Target (a DUF1801 domain-containing protein from Vibrio, possibly just one domain of it): MMIETDSQIENLLSDFKMTNLELFQVITELRKTVKESLPTIEEAVKYGGLVFLKEGELLGGIFLRKAFVTMEFSFGNELQDPNNLLEGTGKFRRNIKFRNLDDIDTKLAKYYIEQVYT

Starting design (an 85-residue minibinder): PPPSLRQFDAALYGIGPGDADDAIYEAMAFEAAVEFGLSLEELDEFIAEFEREVADSDDEDDRFIARILRAMRGQYAEYVERQQQ

Here is the predicted structure of the unmutated complex.
């Protein structure tokens, strides 16, 4: 399971890199930030993206789109959002869209990630 | 929501404006509906609720998902009818 999951993640990331190198770099930085916040977080490939689980619960994930990377927060409705940077209108899910590396800082990715992944 | 609808909703994380043709995303939604055993009534209720939730949304994913779900629905209705023969 662990070895197969790691292979799946490597294949996913390789596919992302081949699809869009700039957005791949965004994905890598977001993933790094998540793992820095909770080094023991469980990672998996689901729904064509990299998802994060804690005690079996899906907390969110990182997904490649044509023009951006979307970071999804499964319980985004519970996050503090003083600058109104979260997107999405569902009962629970929220997301932030990153179009380049600069967006990681300007859209406060670490602030939201640390609320979920600590 | 029922476990089947929760699982179907989670599968939509993979649907958004990408490089593939719409037909690929329609097939993804169709296959998820088959996998999780949605009735046509359940699918219709899900689509209607989703459309209400995103009616005034400018979110690129929301509008794309809504379009894909509506397009896939017709194929799913035909599939369900064939299962009842």
């Amino acid at each position: 399971m662990m070895i197969e999951t790691d292979s799946q993640i490597e294949n996913l990331l390789s596919d992302f890199k081949m699809t869009n190198l700039e957005l791949f770099q965004v994905i890598t930085e977001l993933r790094k930030t998540v793992k820095e916040s909770l080094p023991t977080i469980e990672e998996a490939v689901k729904y064509g993206g990299l998802v994060f689980l804690k005690e079996g619960e899906l907390l969110g994930g990182i997904f490649l789109r044509k023009a951006f990377v979307t970071m999804e927060f499964s319980f985004g409705n519970e996050l503090q959002d003083p600058n109104n940077l979260l997107e999405g209108t569902g009962k629970f899910r929220r997301n932030i869209k990153f179009r380049n590396l600069d967006d990681i800082d300007t859209k406060l990715a670490k602030y939201y990630i640390e609320q979920v992944y600590t | 929501p029922p476990p089947s609808l929760r699982q179907f909703d989670a599968a939509l994380y993979g649907i958004g404006p990408g490089d593939a043709d719409d037909a690929i995303y329609e097939a993804m939604a169709f296959e998820a509906a088959v996998e999780f055993g949605l009735s046509l009534e359940e699918l219709d209720e899900f689509i209607a609720e989703f459309e209400r939730e995103v009616a005034d949304s400018d979110d690129e994913d929301d509008r794309f998902i809504a379009r894909i779900l509506r397009a896939m629905r017709g194929q799913y209705a035909e599939y369900v009818e064939r299962q009842q023969q």

The site was a patch of strands carrying the target's Leu58, Gly60, Phe63 and Glu72, bordered by loops with Tyr47, Ser74, Phe92 and several basic residues, including Arg65, Lys66 and Arg93. The starting binder met it with helix 1, the following loop, and a stretch from helix 3 into helix 4. All structures and effects described here were computed, and none was measured. Each variant was built on, and compared with, the best design so far, which I call the incumbent.

Y13M was predicted to boost binding greatly. The binder's Tyr13, on helix 1, had rested against the target's Leu58, Phe63, Glu72 and Arg93 and hydrogen-bonded to Ser74. Methionine gave up that bond but kept the packing and a backbone hydrogen bond to Arg65, and it also reached Gly60. A flexible, nonpolar chain probably fitted this partly greasy surface better than a rigid ring. This variant became the incumbent.

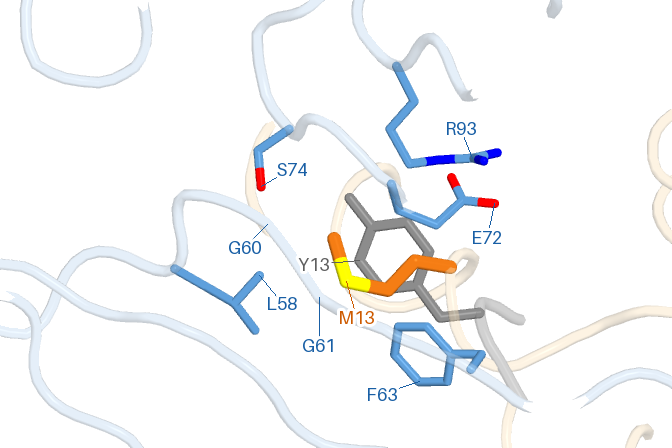
Y13M near the target's Leu58, Gly60, Phe63 and Glu72, with the old side chain gray, the new one orange and target residues blue. Throughout, dashed lines are the polar contacts of just the one model drawn; the description keeps to bonds found in a majority of the models.

P1M was predicted to be beneficial. Both proline and methionine at the binder's N-terminus lay against the target's Phe92, and elsewhere the binder's Glu35 lost its salt bridge to Lys46. Methionine may mould itself to an aromatic ring more easily, but the contacts did not really explain the gain. The swap was carried forward.

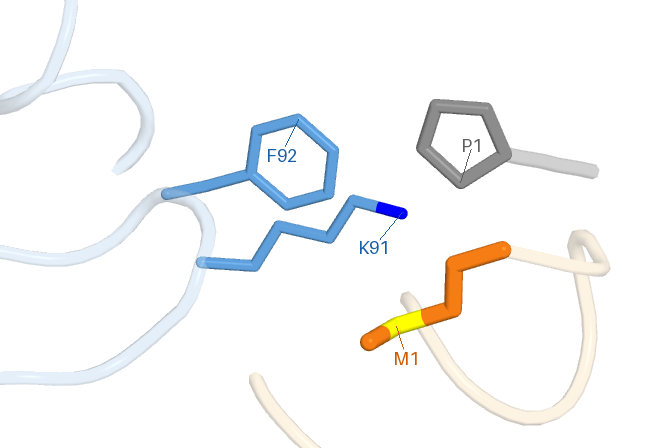
P1M beside the target's Lys91 and Phe92.

For L5E, the predicted effect was neutral. Neither leucine nor glutamate at this helix 1 position made lasting contact with the target, which is presumably why a new charge was tolerated. The incumbent kept Leu5.

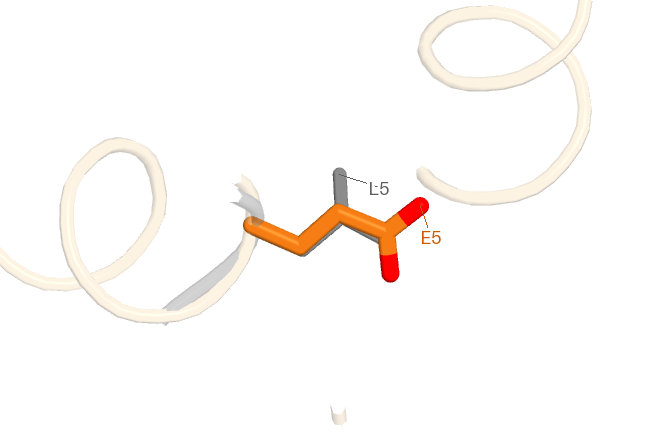
L5E, with no target residue close enough to draw.

F8A was predicted to diminish binding and was dropped. Neither Phe8 nor the alanine, also on helix 1, touched the target consistently, so the interface offered no explanation. The ring may have supported the binder's own fold, holding the helix in place.

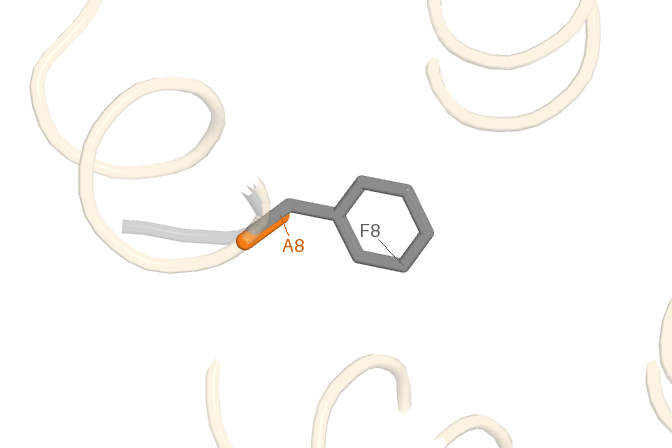
F8A, with no target residue near enough to show.

G14D/I15L/E60I/D61H was predicted to bind far worse. In the incumbent, Gly14 at the end of helix 1 grazed the target's Tyr47, Phe63 and Arg65, and the backbone of the adjoining Ile15 hydrogen-bonded to Arg65. On helix 4, Glu60 and Asp61 formed salt bridges with the target's Arg99 and Arg65, respectively. The variant could not be placed reliably, so its contacts were unknown. Crowding at position 14 and the loss of the helix 4 acids were both plausible causes, and none of the swaps was kept.

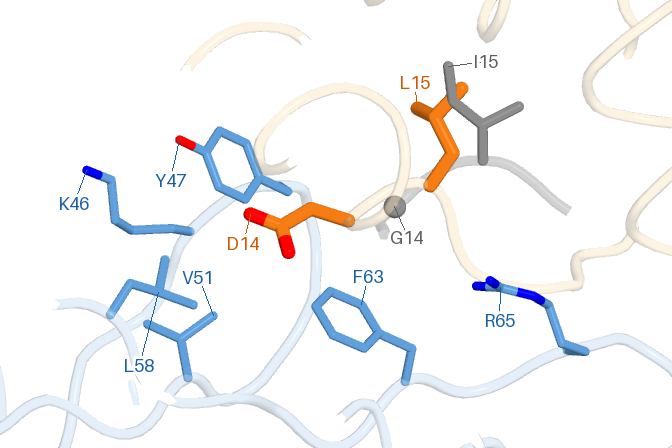
G14D and I15L laid onto the earlier design's pose, near the target's Tyr47, Phe63 and Arg65.

R6Y/D9E/A11L/G14I was predicted to be strongly deleterious. All four swaps fell on helix 1, where Arg6 had made no stable contact, Asp9 had paired with the target's Arg93, Ala11 had sat against Tyr47, and Gly14 had left little room for a side chain. Again, no trustworthy binding mode emerged. Larger residues at 11 and 14 might have held the helix off the surface, though no swap could be blamed individually. The incumbent stood.

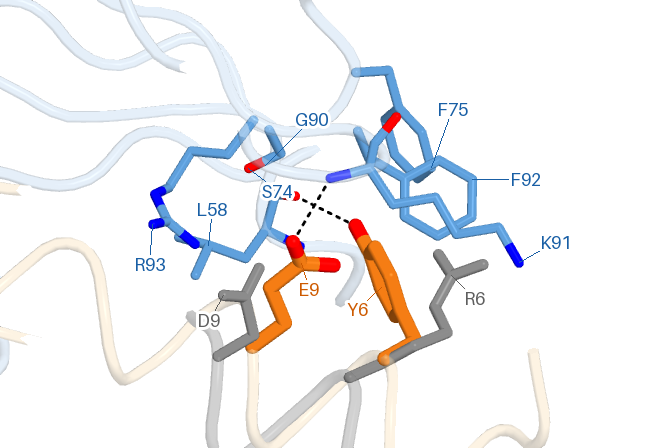
R6Y and D9E near the target's Phe75, Phe92 and Arg93.

F50L left predicted binding essentially unchanged. Phe50, on helix 3, had no regular partner on the target, and leucine only brushed Thr89. Elsewhere the binder's Pro17 picked up Phe68 and its Asp61 hydrogen-bonded to Thr70, while its Glu53 lost a backbone bond to Thr89. These shifts apparently added up to little, and Phe50 stayed.

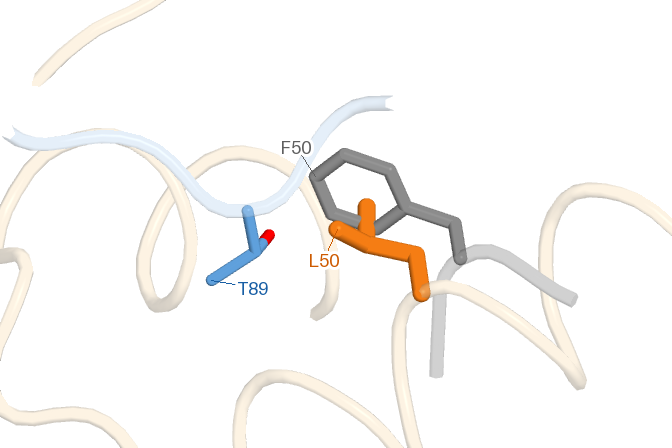
F50L next to the target's Thr89.

F36L was predicted to be neutral. The binder's Phe36, on helix 2, had only skimmed the target's Tyr47, and the smaller leucine lost even that. Such a glancing aromatic contact seemed to be worth little. The swap was not adopted.

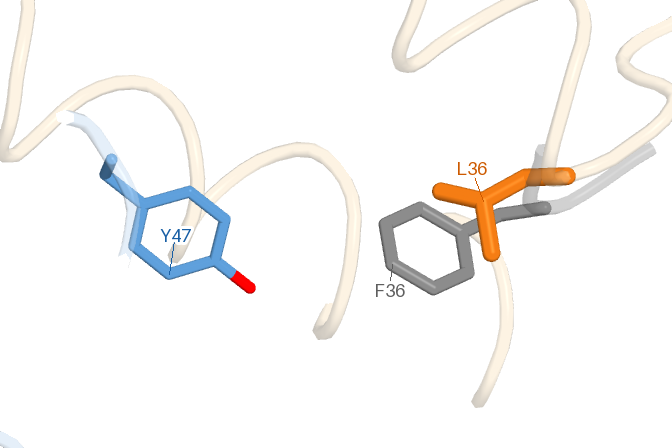
F36L near the target's Tyr47.

With M13A, the design was predicted to bind worse. Alanine retained the target's Phe63 and Glu72 and the backbone bond to Arg65, but fell short of Leu58, Gly60, Ser74 and Arg93, all of which methionine reached in the incumbent. The binder's Glu35 regained its salt bridge to Lys46, while its Asp61 came away from Phe68. Methionine's advantage over tyrosine therefore seemed to involve filling the space well, beyond simply being smaller. Met13 remained.

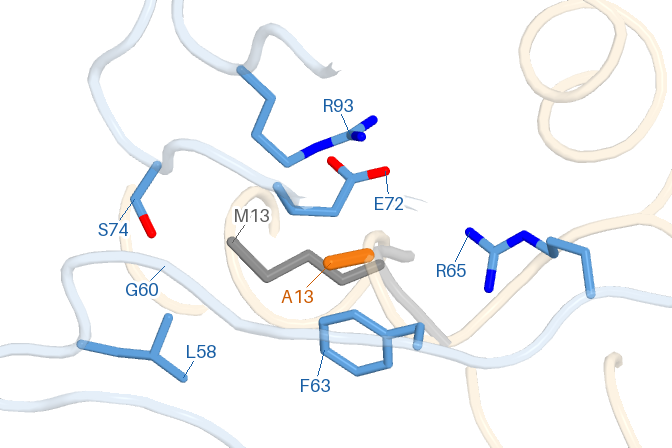
M13A among the target's Leu58, Gly60, Phe63, Glu72, Ser74 and Arg93.

A11E/G14V/G18S/E60D was predicted to diminish binding sharply. Glu11 traded alanine's packing on the target's Tyr47 for a salt bridge to Lys46, and Val14 pressed against Tyr47 and Phe63. In the loop, Ser18 lost glycine's faint touch on Lys66, and the shorter Asp60 no longer paired with Arg99. Tellingly, the binder's Met13 and Ile15 both lost their backbone hydrogen bonds to Arg65, which suggested that this end of helix 1 had been pushed out of position. Valine could have acted as a wedge, but it was never tested alone. The variant was discarded.

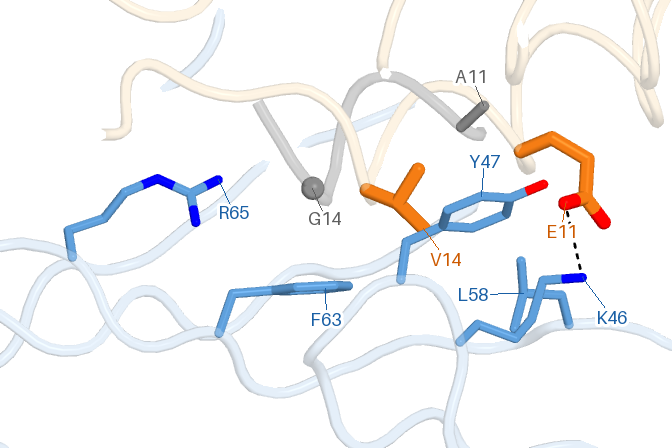
A11E and G14V near the target's Lys46, Tyr47, Phe63 and Arg65.

D59T was predicted to be deleterious. Asp59, in the loop before helix 4, had formed a salt bridge with the target's Lys97, despite lying near the like-charged Glu87. Threonine made no lasting contact. The binder's Asp61 took over Lys97, and its Arg6 and Glu35 gained contacts, but Met13 slipped off Ser74 and Arg93, and Ile15 lost its bond to Arg65. The aspartate may have helped seat the whole binder, and it was retained.

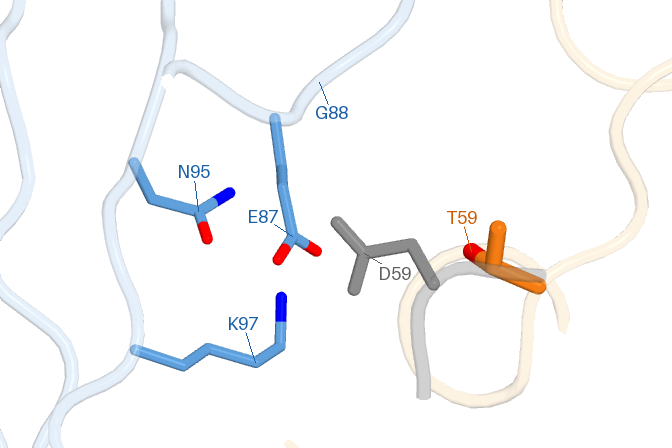
D59T near the target's Glu87, Asn95 and Lys97.

D9N/P17G/M28I/D62E was predicted to bind far better. Asn9 kept a backbone hydrogen bond to the target's Arg93 but gave up the salt bridge. On helix 4, Glu62 now paired with that arginine, whereas the shorter Asp62 had hydrogen-bonded to Thr89. Ile28, on helix 2, packed against Tyr47, which methionine had barely reached, and Gly17 lost proline's backbone bond to Lys66.

The binder also shifted on the target. Its Gln7 settled against Glu57 and Leu58 and hydrogen-bonded to the Leu58 backbone, while Met13 left Arg93, and Ile15 and Glu53 lost their backbone bonds to Arg65 and Thr89. The new seating may have mattered as much as any one side chain. All four swaps entered the incumbent together.

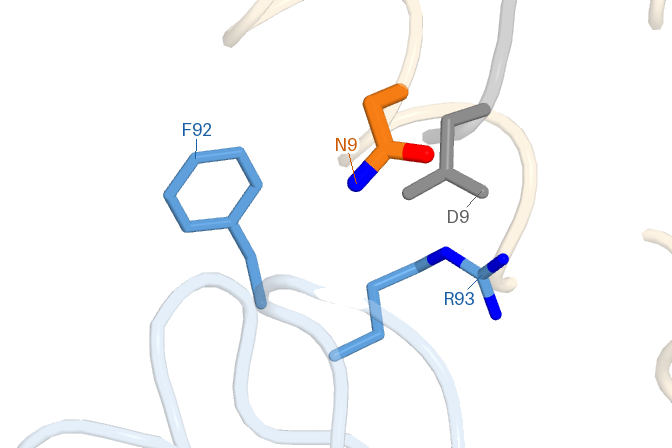
D9N beside the target's Phe92 and Arg93.

F50Q made no real difference to predicted binding. Phenylalanine and glutamine alike only grazed the target's Arg93. Contacts appeared elsewhere, from the binder's Asn9 to Arg93, Met13 to Val51 and Phe36 to Leu58, without evident benefit. Since leucine had been tolerated too, position 50 looked peripheral. The incumbent was unchanged.

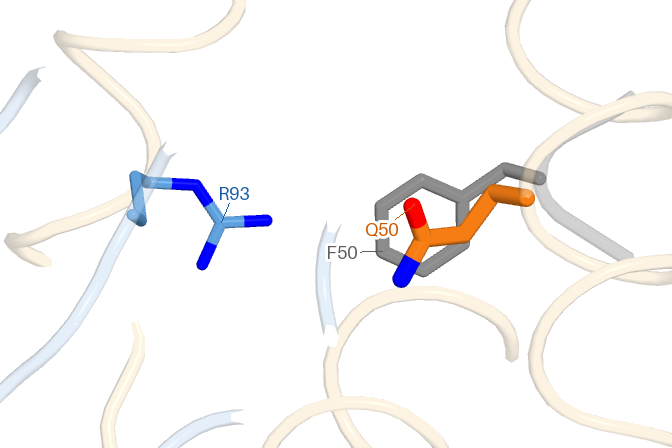
F50Q near the target's Arg93.

The reversion N9D was predicted to be neutral. Aspartate restored the salt bridge to the target's Arg93 and kept the backbone hydrogen bond. The charge may have been redundant with the binder's Glu62 already serving that arginine. This also suggested that D9N had not driven the earlier gain. Asn9 stayed.

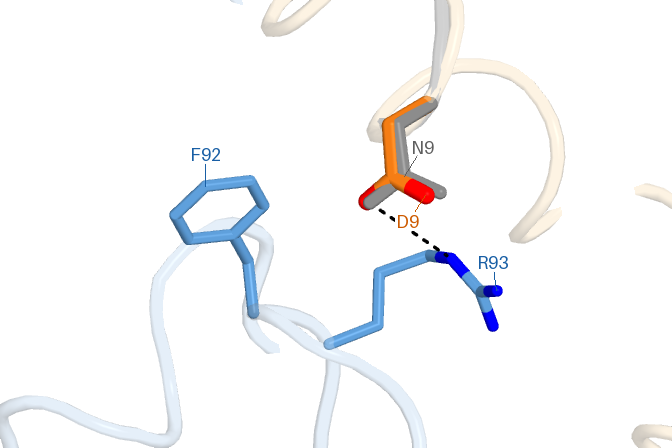
N9D beside the target's Phe92 and Arg93.

D19E was predicted to bind about as well as the incumbent. Asp19, in the loop after helix 1, lay against the target's Arg65 and Lys66 and hydrogen-bonded to the Lys66 backbone. The longer glutamate kept only the packing on Lys66. Either those lost contacts counted for little or an acid near this basic loop was enough. Asp19 was kept.

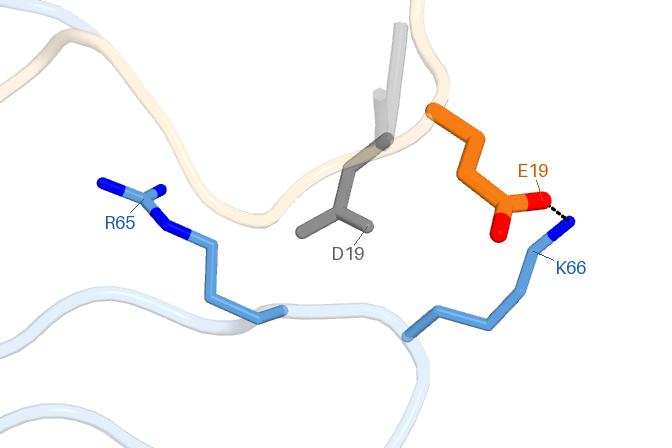
D19E next to the target's Arg65 and Lys66.

M13W was predicted to diminish binding severely. Tryptophan held on to the target's Gly60, Phe63, Glu72 and Arg65 and added Tyr47, Val51 and Arg93, but lost Leu58 and Ser74. The binder's Gln7 also stopped packing on Leu58, and Asp59 lost its hydrogen bonds to Thr89, although Glu62 gained one. As with tyrosine, a bulky, rigid ring probably fitted poorly here, however much it touched. The swap was rejected.

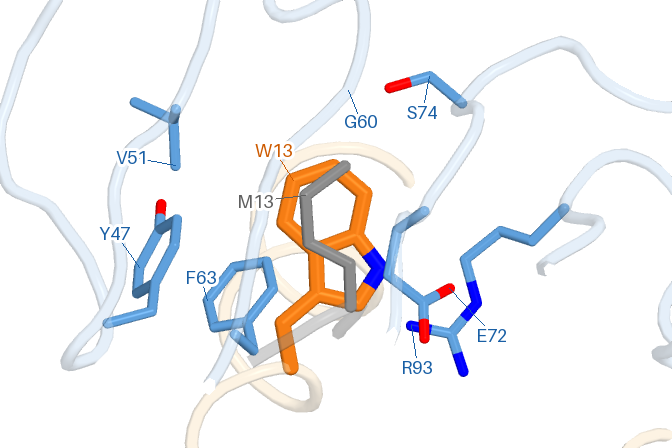
M13W among the target's Tyr47, Val51, Gly60, Phe63, Glu72 and Arg93.

The best design overall carried P1M/D9N/Y13M/P17G/M28I/D62E. It had a confidently modelled interface and was predicted to bind far better than the start.

Its sequence: MPPSLRQFNAALMGIGGGDADDAIYEAIAFEAAVEFGLSLEELDEFIAEFEREVADSDDEDERFIARILRAMRGQYAEYVERQQQ

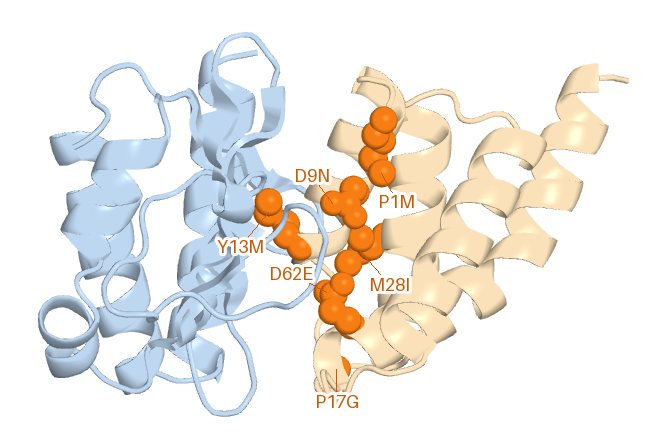
The whole final complex, with the target pale blue, the binder pale orange and side chains that differ from the start as orange spheres.

For this target, the predictions favored a closely seated helix 1, with a flexible, medium-sized nonpolar residue at binder position 13 covering the target's Leu58, Gly60 and Phe63. Methionine beat alanine and, by a wide margin, tyrosine and tryptophan. They also favored Met1 beside the target's Phe92, an aspartate at 59, and keeping Phe8, possibly for the fold. In the best model, the binder's Gln7 and Ala10 lay on Leu58, its Ala11 and Ile28 lay on Tyr47, and its Glu35, Glu49, Glu53, Asp61 and Glu62 met the target's basic rim, though most of these were never tested singly.

Binder positions 5, 9, 19, 36 and 50 tolerated the single swaps tried. The predictions argued against shrinking position 13 or placing an aromatic ring there, and, more tentatively, against enlarging Ala11 or Gly14, since every variant that did so fared far worse but carried other swaps too.